# Replacements in an antibody Fv against a BrnT family toxin

Target, a BrnT family toxin from Betaproteobacteria (residues written without a prefix): MHFTCDPNKSRANYFKHGIVLEFAQFLDWTKEVVWQDVRYNYNEVRMSGLVPLEGKLYAVVYVLRAESTRIISLRTANKREVKRYEKNQ

Starting Fv (H: for heavy, L: for light, each chain numbered sequentially): VH: EVQLQESGTELVKPGASVKISCKASGYTFTRHGMHWVKQRPEQGLEWIGYIDPSNGKTKYNEKFKVKATLTADQSSSTAYMQLNSLTSEDSAVYFCKRFRIHRNDPDYWGQGTTLTVSS VL: DIELTQSPSSLSASLGGKVTITCKASQDVHFNIGWYQHKPGKGPRLLIHYADILEPGIPSRFRGSGSGRDYSFSISNLEGGDIATYYCLQGLMPLTFGGGTKLEIK

Structure prediction before any mutation:
Amino acid sequence: MHFTCDPNKSRANYFKHGIVLEFAQFLDWTKEVVWQDVRYNYNEVRMSGLVPLEGKLYAVVYVLRAESTRIISLRTANKREVKRYEKNQ
Amino acid sequence: EVQLQESGTELVKPGASVKISCKASGYTFTRHGMHWVKQRPEQGLEWIGYIDPSNGKTKYNEKFKVKATLTADQSSSTAYMQLNSLTSEDSAVYFCKRFRIHRNDPDYWGQGTTLTVSS
Amino acid sequence: DIELTQSPSSLSASLGGKVTITCKASQDVHFNIGWYQHKPGKGPRLLIHYADILEPGIPSRFRGSGSGRDYSFSISNLEGGDIATYYCLQGLMPLTFGGGTKLEIK
Repeated sequence: MHFTCDPNKSRANYFKHGIVLEFAQFLDWTKEVVWQDVRYNYNEVRMSGLVPLEGKLYAVVYVLRAESTRIISLRTANKREVKRYEKNQ
Repeated sequence: EVQLQESGTELVKPGASVKISCKASGYTFTRHGMHWVKQRPEQGLEWIGYIDPSNGKTKYNEKFKVKATLTADQSSSTAYMQLNSLTSEDSAVYFCKRFRIHRNDPDYWGQGTTLTVSS
Repeated sequence: DIELTQSPSSLSASLGGKVTITCKASQDVHFNIGWYQHKPGKGPRLLIHYADILEPGIPSRFRGSGSGRDYSFSISNLEGGDIATYYCLQGLMPLTFGGGTKLEIK
């Protein structure tokens, strides 16, 4: 899986959420719980995922592109999201 | 207080194996990845690899994939690096380190383990 | 792998002076550069992360800057306690380090 991101959005994510978008590539995507956002008329597929690493859970928003996955946002999952993840195990 | 306490200085013969330890305290061991770094004066610092203590998953620098084996023991909060088939090229200072993912996660290093491989 | 070319390999400077160290990456690292101070017998100490953000407790006389592939680190008002080896590190896996800069104070 080839990950991309906008460096300016990664910098904004760092100041907002404390994590750079580039870190998404190190998450354990084999354990992802995911759903698609179809509410908008995009020319690309938008996904929301809960992805673990190091005993912690992360919330990721990303866009599927032909040859890459573009990361839009990355943050630590909240309590509701942790419960959602546990229910889908 | 977070501490990463490494095992002491090792003097070993070529061809032997050694297991270096890194005991973590002051935080939940399974919630932070552990990295290992090699230091030699002429080569600087080289990343060896990484272990996730929560599940034992590892990633290695390809240069070290055969040389090093990373493990973690949750019950003792200790990470280990085994180095095999030692040569003089393995003489170095070896550090364990906790890597920053989140801005609020401080960066910590062990004090270093000096390994000398000598006939 | 992302190669970091750090310059110079050694520096000699006077107390109260200023030094500047550069780190050039083989590809864009998107500000993912950290600067470390290393003294013998201790683990390296992180001074600056994300190119220009000081770690808590680090005096403002330490400064980082840069973007893309080109990054700089400076120390103003040099003190005897600044005698150390300094390294840049890029945080995109696999982690890679600059070759280091030994700082001596005359």

All structures and outcomes described here were predicted by computation, not measured.

1. The first mutant was L:N32T+L:L92F. In the starting design, which served as the reference, L:N32 in CDR-L1 only grazed the target's V20 and E22, while L:L92 in CDR-L3 rested against E22. Predicted affinity was essentially unchanged, and the pair was not kept. Both new side chains lay against E22. Elsewhere, gains such as backbone hydrogen bonds to Q25 and Y14 came with lost packing on F23 and F15. These shifts may have cancelled, though neither replacement was tested alone.

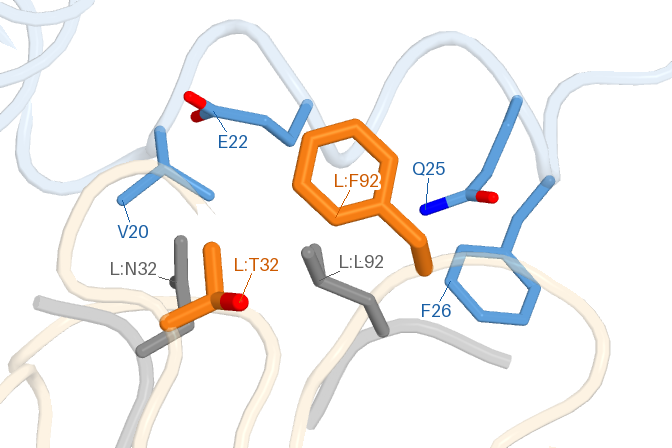
L:N32T+L:L92F beside V20, E22, Q25 and F26, with old side chains in gray, new ones in orange and target residues in blue. The close-ups each come from a single predicted structure, whose polar contacts are dashed; the discussion ignores those that don't recur across predictions.

2. H:R31S replaced a CDR-H1 arginine that hydrogen-bonded to the backbone of G55, lay along K56 and also made a backbone hydrogen bond with that lysine. The mutant was expected to be a weaker binder and was dropped. Serine only brushed E54 and K56. H:D52 lost its backbone bond to E54 and sat near that residue's like charge, and the salt bridge from H:K57 to D28 disappeared. The long arginine probably helped to seat the neighbouring loop as well as its own.

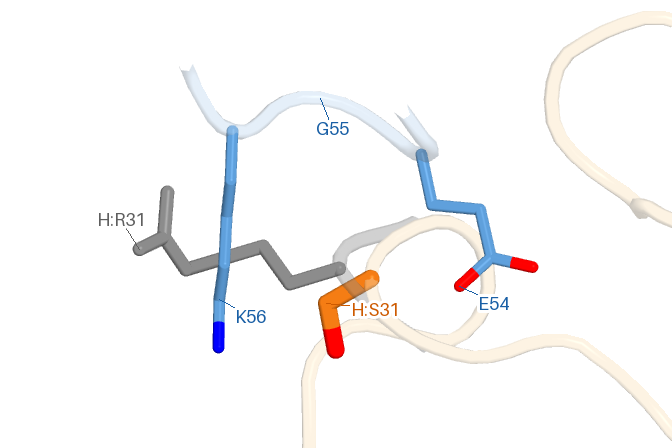
H:R31S with target residues E54, G55 and K56.

3. In CDR-H2, H:S54I changed a serine that sat against E54 and hydrogen-bonded to the G55 backbone. Predicted affinity fell sharply, so serine stayed. The mutant could not be placed reliably on the target, leaving its contacts unknown. Isoleucine has no hydroxyl, and its branched side chain may have been too bulky so close to the target's backbone.

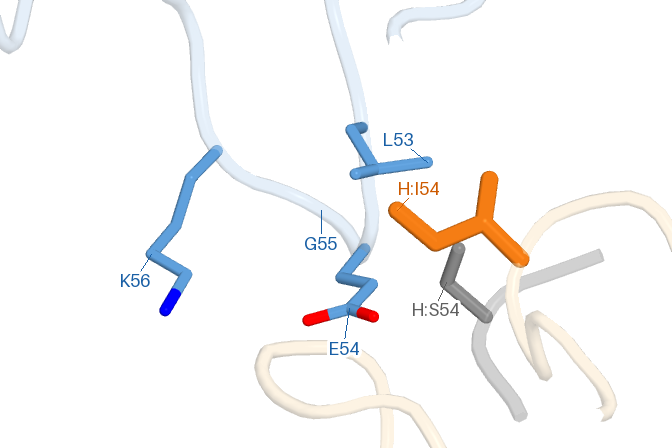
H:S54I laid onto the reference pose, near L53, E54, G55 and K56.

4. H:H102Y altered CDR-H3, where the histidine hydrogen-bonded to the backbone of H17 and nestled against G18 and I19. The result was expected to be a far weaker binder and was discarded. No dependable bound structure emerged. One plausible reason is that tyrosine, being longer and carrying its polar group at the tip, could not reproduce the histidine's bond in the same space.

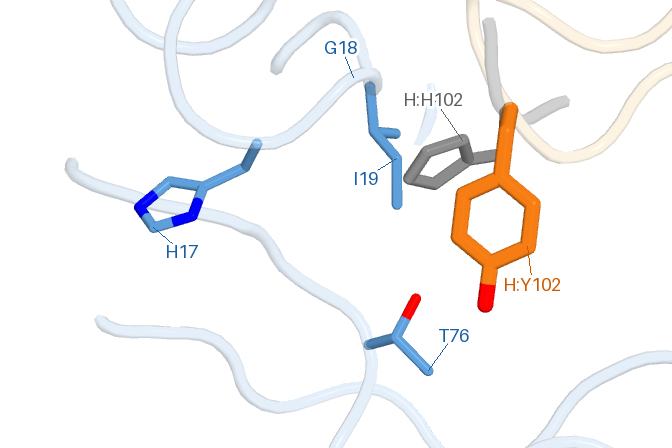
H:H102Y superimposed on the reference pose, with H17, G18, I19 and T76.

5. H:T30N+H:D52K combined replacements in CDR-H1 and CDR-H2. H:T30 had only marginal contact with E54 and G55, whereas H:D52 lay against E54 and hydrogen-bonded to its backbone. Predicted affinity fell a long way, and neither was retained. Asparagine skimmed E54, and lysine touched it without the backbone bond. H:R31 also lost its hold on G55 and K56. Although lysine complements a glutamate in charge, no salt bridge formed. Its length may have disturbed the fit, but the asparagine's share of the loss is unknown.

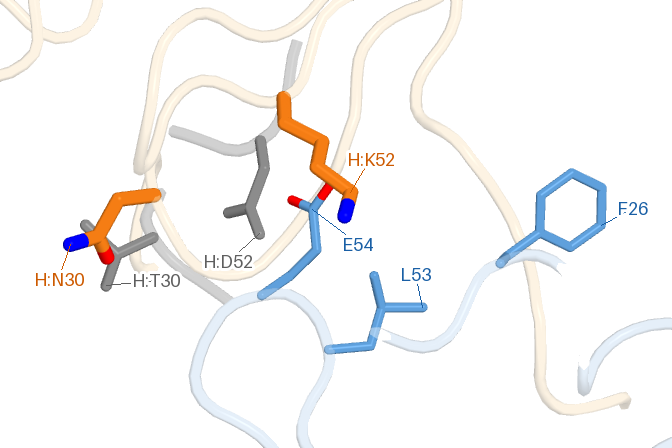
H:T30N+H:D52K with the target's F26, L53 and E54.

6. H:D52N exchanged the same aspartate, with its bond to the E54 backbone, for an amide of similar size. This mutant was expected to be a weaker binder, and the reference stood. Asparagine kept the packing against E54 but not the hydrogen bond. Removing a negative charge beside a glutamate thus brought no net benefit, suggesting that the local bonding geometry mattered more than charge repulsion.

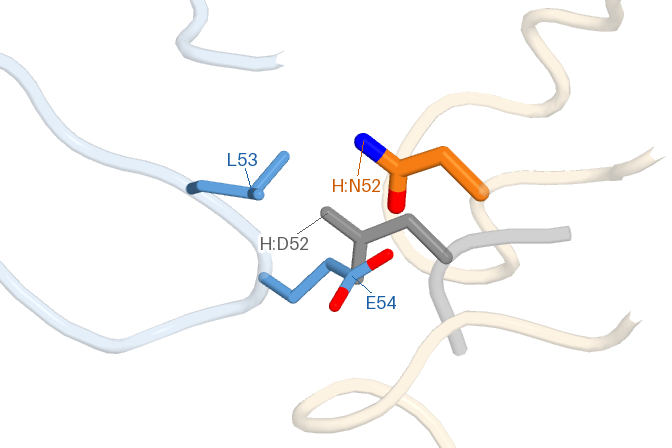
H:D52N next to L53 and E54 of the target.

7. H:R31D reversed the charge of the arginine that engaged G55 and K56. Predicted affinity fell, so arginine remained. Aspartate still touched K56, but it formed no salt bridge and both hydrogen bonds were gone. Taken with the serine mutant, this suggests that the position depended on arginine's reach and hydrogen-bond donors, which neither short side chain could match.

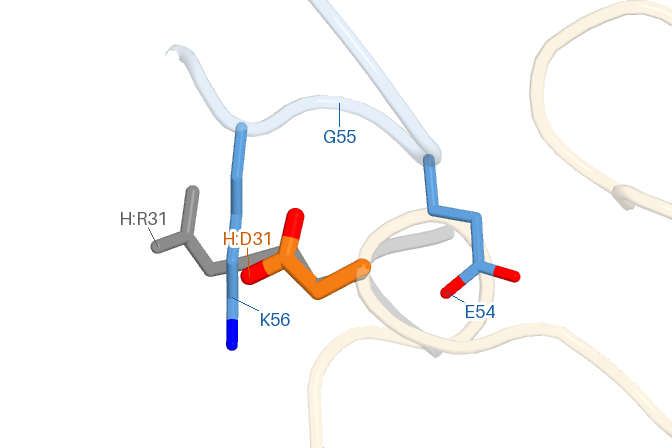
H:R31D alongside target residues E54, G55 and K56.

8. H:I101T+L:L92A shortened two hydrophobic side chains: the CDR-H3 isoleucine lying against F23 and Y58, and the CDR-L3 leucine against E22. A much weaker binder was predicted, and the pair was set aside. Threonine held on to F23 but not Y58, alanine merely grazed Q25, and H:F99 came away from F23. New hydrogen bonds to the target's backbone elsewhere did not compensate. Lost nonpolar packing is the likely cause, though the cost cannot be divided between the two sites.

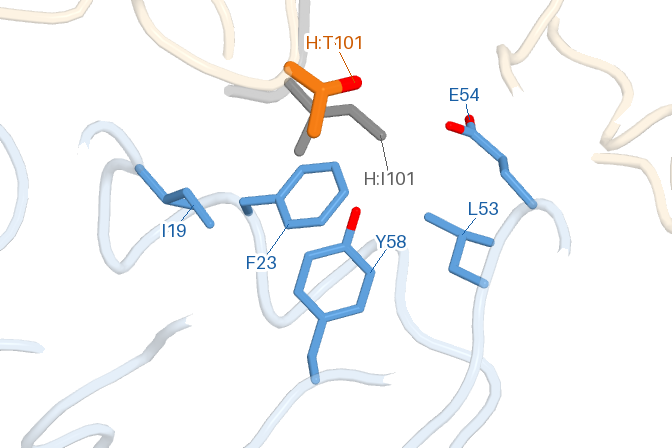
H:I101T among I19, F23, L53, E54 and Y58.

9. H:D52Y put an aromatic ring in place of the aspartate bonded to the E54 backbone. Predicted affinity fell steeply, and aspartate was kept. Tyrosine lay against L53 and E54 without that bond, and the hydrogen bonds from H:R31 to G55 and K56 and from H:G33 to E54 were lost too. The ring probably pushed CDR-H1 away from this target loop. Every replacement of H:D52 had lost its backbone bond, and the mutants with larger side chains there fared worst.

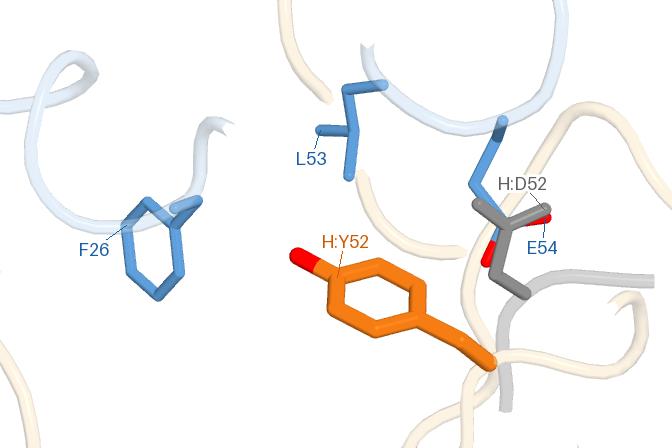
H:D52Y with F26, L53 and E54 of the target.

10. H:Y50S removed a CDR-H2 ring that both pressed against E54 and hydrogen-bonded to it. The mutant was expected to be a weaker binder and was not carried forward. Serine made no consistent contact with the target. It has a hydroxyl too, but was presumably too short to bring it to the glutamate.

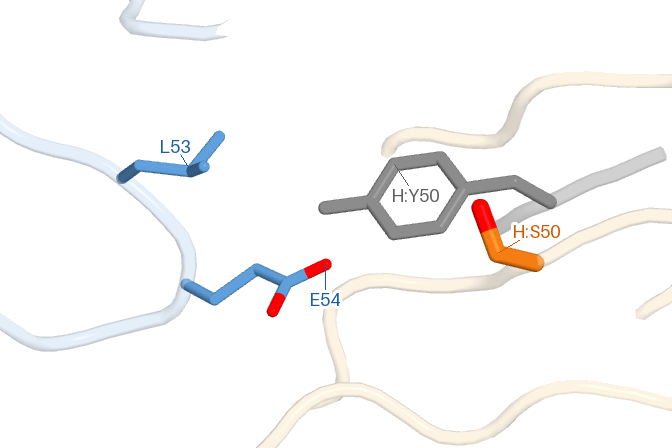
H:Y50S shown with the target's L53 and E54.

11. H:T30R+H:D105G changed the threonine at the fringe of E54 and G55, together with a CDR-H3 aspartate that had no stable target contact. There was a large fall in predicted affinity, and both were dropped. The bound arrangement was too uncertain for contacts to explain the result. Glycine might have loosened CDR-H3, or arginine might have crowded CDR-H1, but neither possibility was isolated.

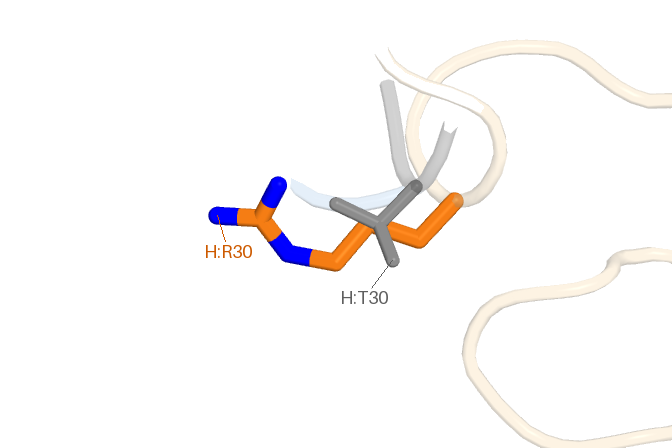
H:T30R, with no target residue near enough to be drawn.

12. H:H102L placed an aliphatic side chain where histidine bonded to the H17 backbone and touched G18 and I19. Predicted affinity fell, leaving the reference as it was. Leucine retained only the contact with I19. The loss was smaller than with tyrosine, consistent with a site that accommodates a side chain of about histidine's size but also rewards its hydrogen bond.

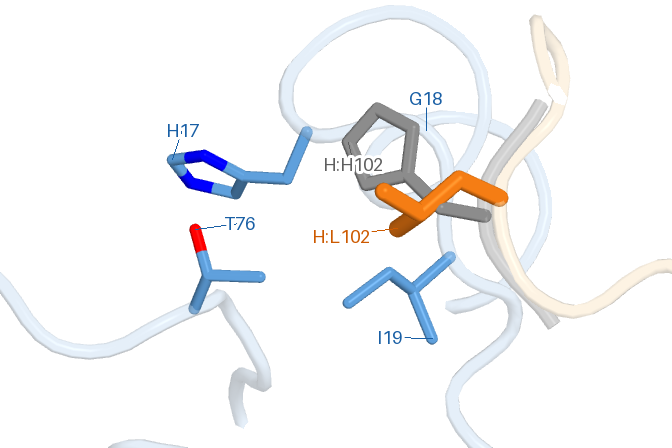
H:H102L near target residues H17, G18, I19 and T76.

13. H:K57R exchanged one basic residue for another in CDR-H2, where lysine formed a salt bridge with D28. The mutant was expected to be a stronger binder and became the reference. Arginine lay against D28 and hydrogen-bonded to the backbones of F26 and L27, although H:F99 lost contact with F23. The broad guanidinium group can donate to neighbouring carbonyls at once, which probably suited this stretch better than lysine's single amino group.

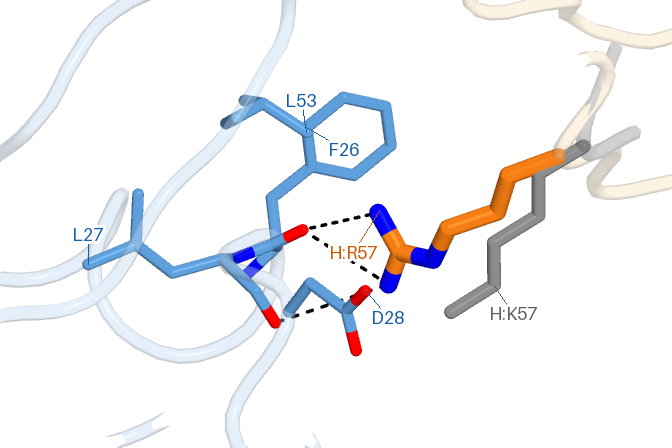
H:K57R with the target's F26, L27, D28 and L53.

14. H:R103Y replaced a CDR-H3 arginine that rested on Y14, F15 and G18 and shared a backbone-to-backbone hydrogen bond with G18. Against the new reference, predicted affinity fell, and arginine was retained. Tyrosine preserved the backbone bond and the contacts with Y14 and G18, but not the one with F15. A rigid ring may have followed this helical surface less well than the flexible arginine.

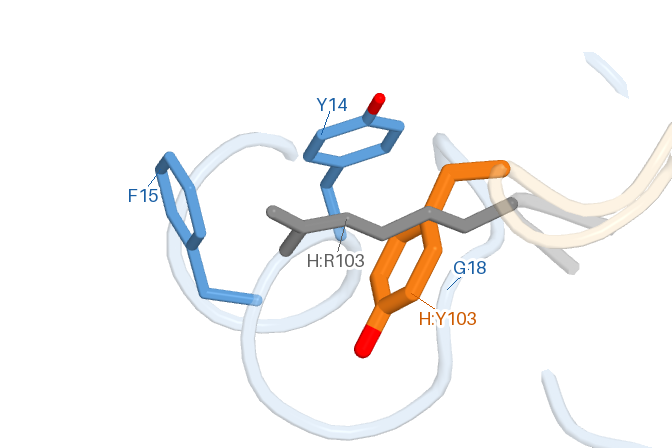
H:R103Y beside Y14, F15 and G18.

15. L:Y50L changed a CDR-L2 tyrosine that spread across R11, Y14, F15 and V20. Predicted affinity rose, and the replacement joined H:K57R in the reference. Leucine touched only Y14 and V20. Around it, L:D52 regained a salt bridge with R11 seen in the starting design, H:R103 bonded to the Y14 backbone and H:F99 met F26, while H:Y50 and H:R103 lost packing on E54 and F15, respectively. The smaller side chain may have covered the hydrophobic patch while letting its neighbours settle more favorably.

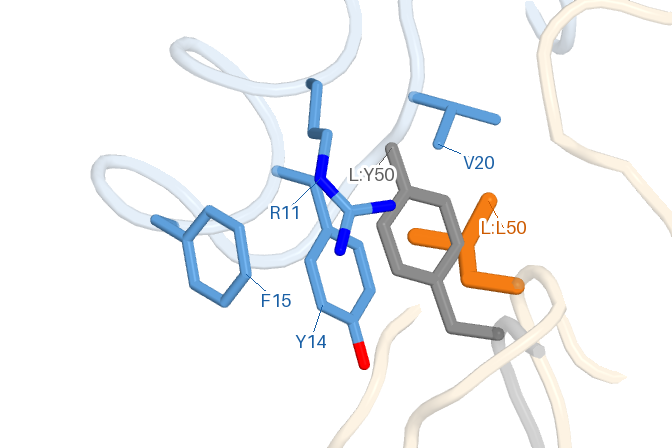
L:Y50L with target residues R11, Y14, F15 and V20.

16. L:N32L+L:M93L introduced leucines into CDR-L1 and CDR-L3. The asparagine scarcely reached V20 and E22, while the methionine lay against F26 and made a backbone hydrogen bond with Q25. The double mutant was expected to be a stronger binder, and both replacements were kept. L:L32 packed against V20 and E22, and L:L93 added packing on Q25 to the methionine's contacts. H:H35, H:Y50 and H:K59 all closed in on F26, though L:F31 left R11. Tighter nonpolar packing is the likely explanation, but neither leucine can be credited alone.

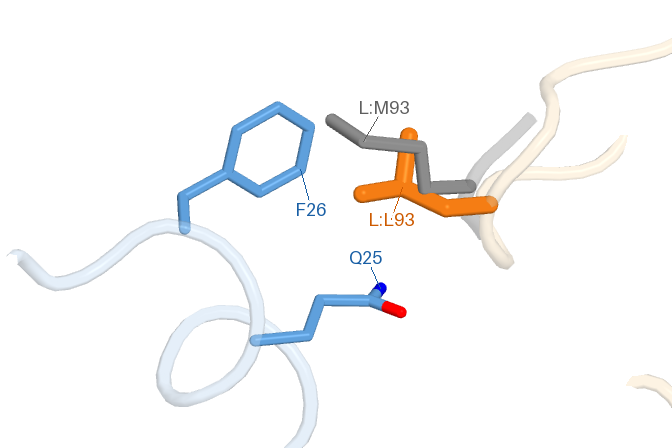
L:M93L next to the target's Q25 and F26.

The best design overall carried H:K57R+L:N32L+L:Y50L+L:M93L. Its interface was modelled with confidence, and it was expected to be a far stronger binder than the starting Fv.

Final Fv: VH: EVQLQESGTELVKPGASVKISCKASGYTFTRHGMHWVKQRPEQGLEWIGYIDPSNGRTKYNEKFKVKATLTADQSSSTAYMQLNSLTSEDSAVYFCKRFRIHRNDPDYWGQGTTLTVSS VL: DIELTQSPSSLSASLGGKVTITCKASQDVHFLIGWYQHKPGKGPRLLIHLADILEPGIPSRFRGSGSGRDYSFSISNLEGGDIATYYCLQGLLPLTFGGGTKLEIK

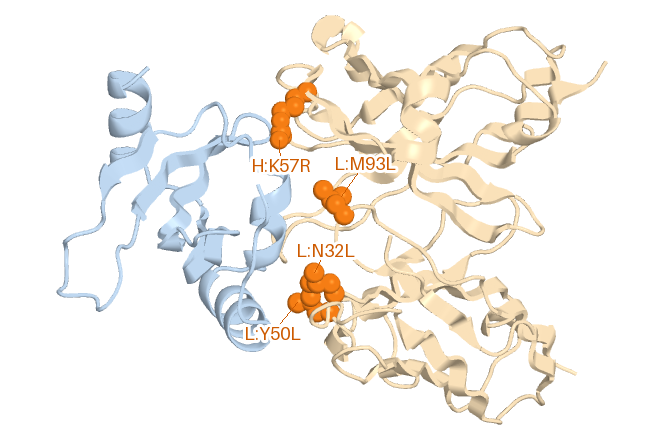
The whole final complex, with the target in pale blue, the binder in pale orange and side chains that differ from the start as orange spheres.

Overall, the predictions favored side chains that hydrogen-bond to this target's backbone. Around E54, G55 and K56, that meant the long H:R31 and the compact, polar H:D52 and H:S54, with H:Y50 reaching the glutamate itself. Histidine was preferred at H:102 for the H17 backbone, and arginine both at H:57, beside F26 to D28, and at H:103, along Y14 to G18.

On the nonpolar surfaces, the predictions favored medium-sized aliphatic residues, most clearly L:L50 on Y14 and V20. Paired replacements also pointed to H:I101 on F23 and Y58, L:L32 on V20, L:L93 on F26 and a sizeable side chain at L:92 against E22. The predictions argued against shortening H:R31 or H:Y50, adding bulk at H:52, H:54 or H:102, and choosing a charge merely to complement E54 or K56. They also gave reason for caution with residues that hardly meet the target, since changing H:T30 and H:D105 together greatly lowered predicted affinity.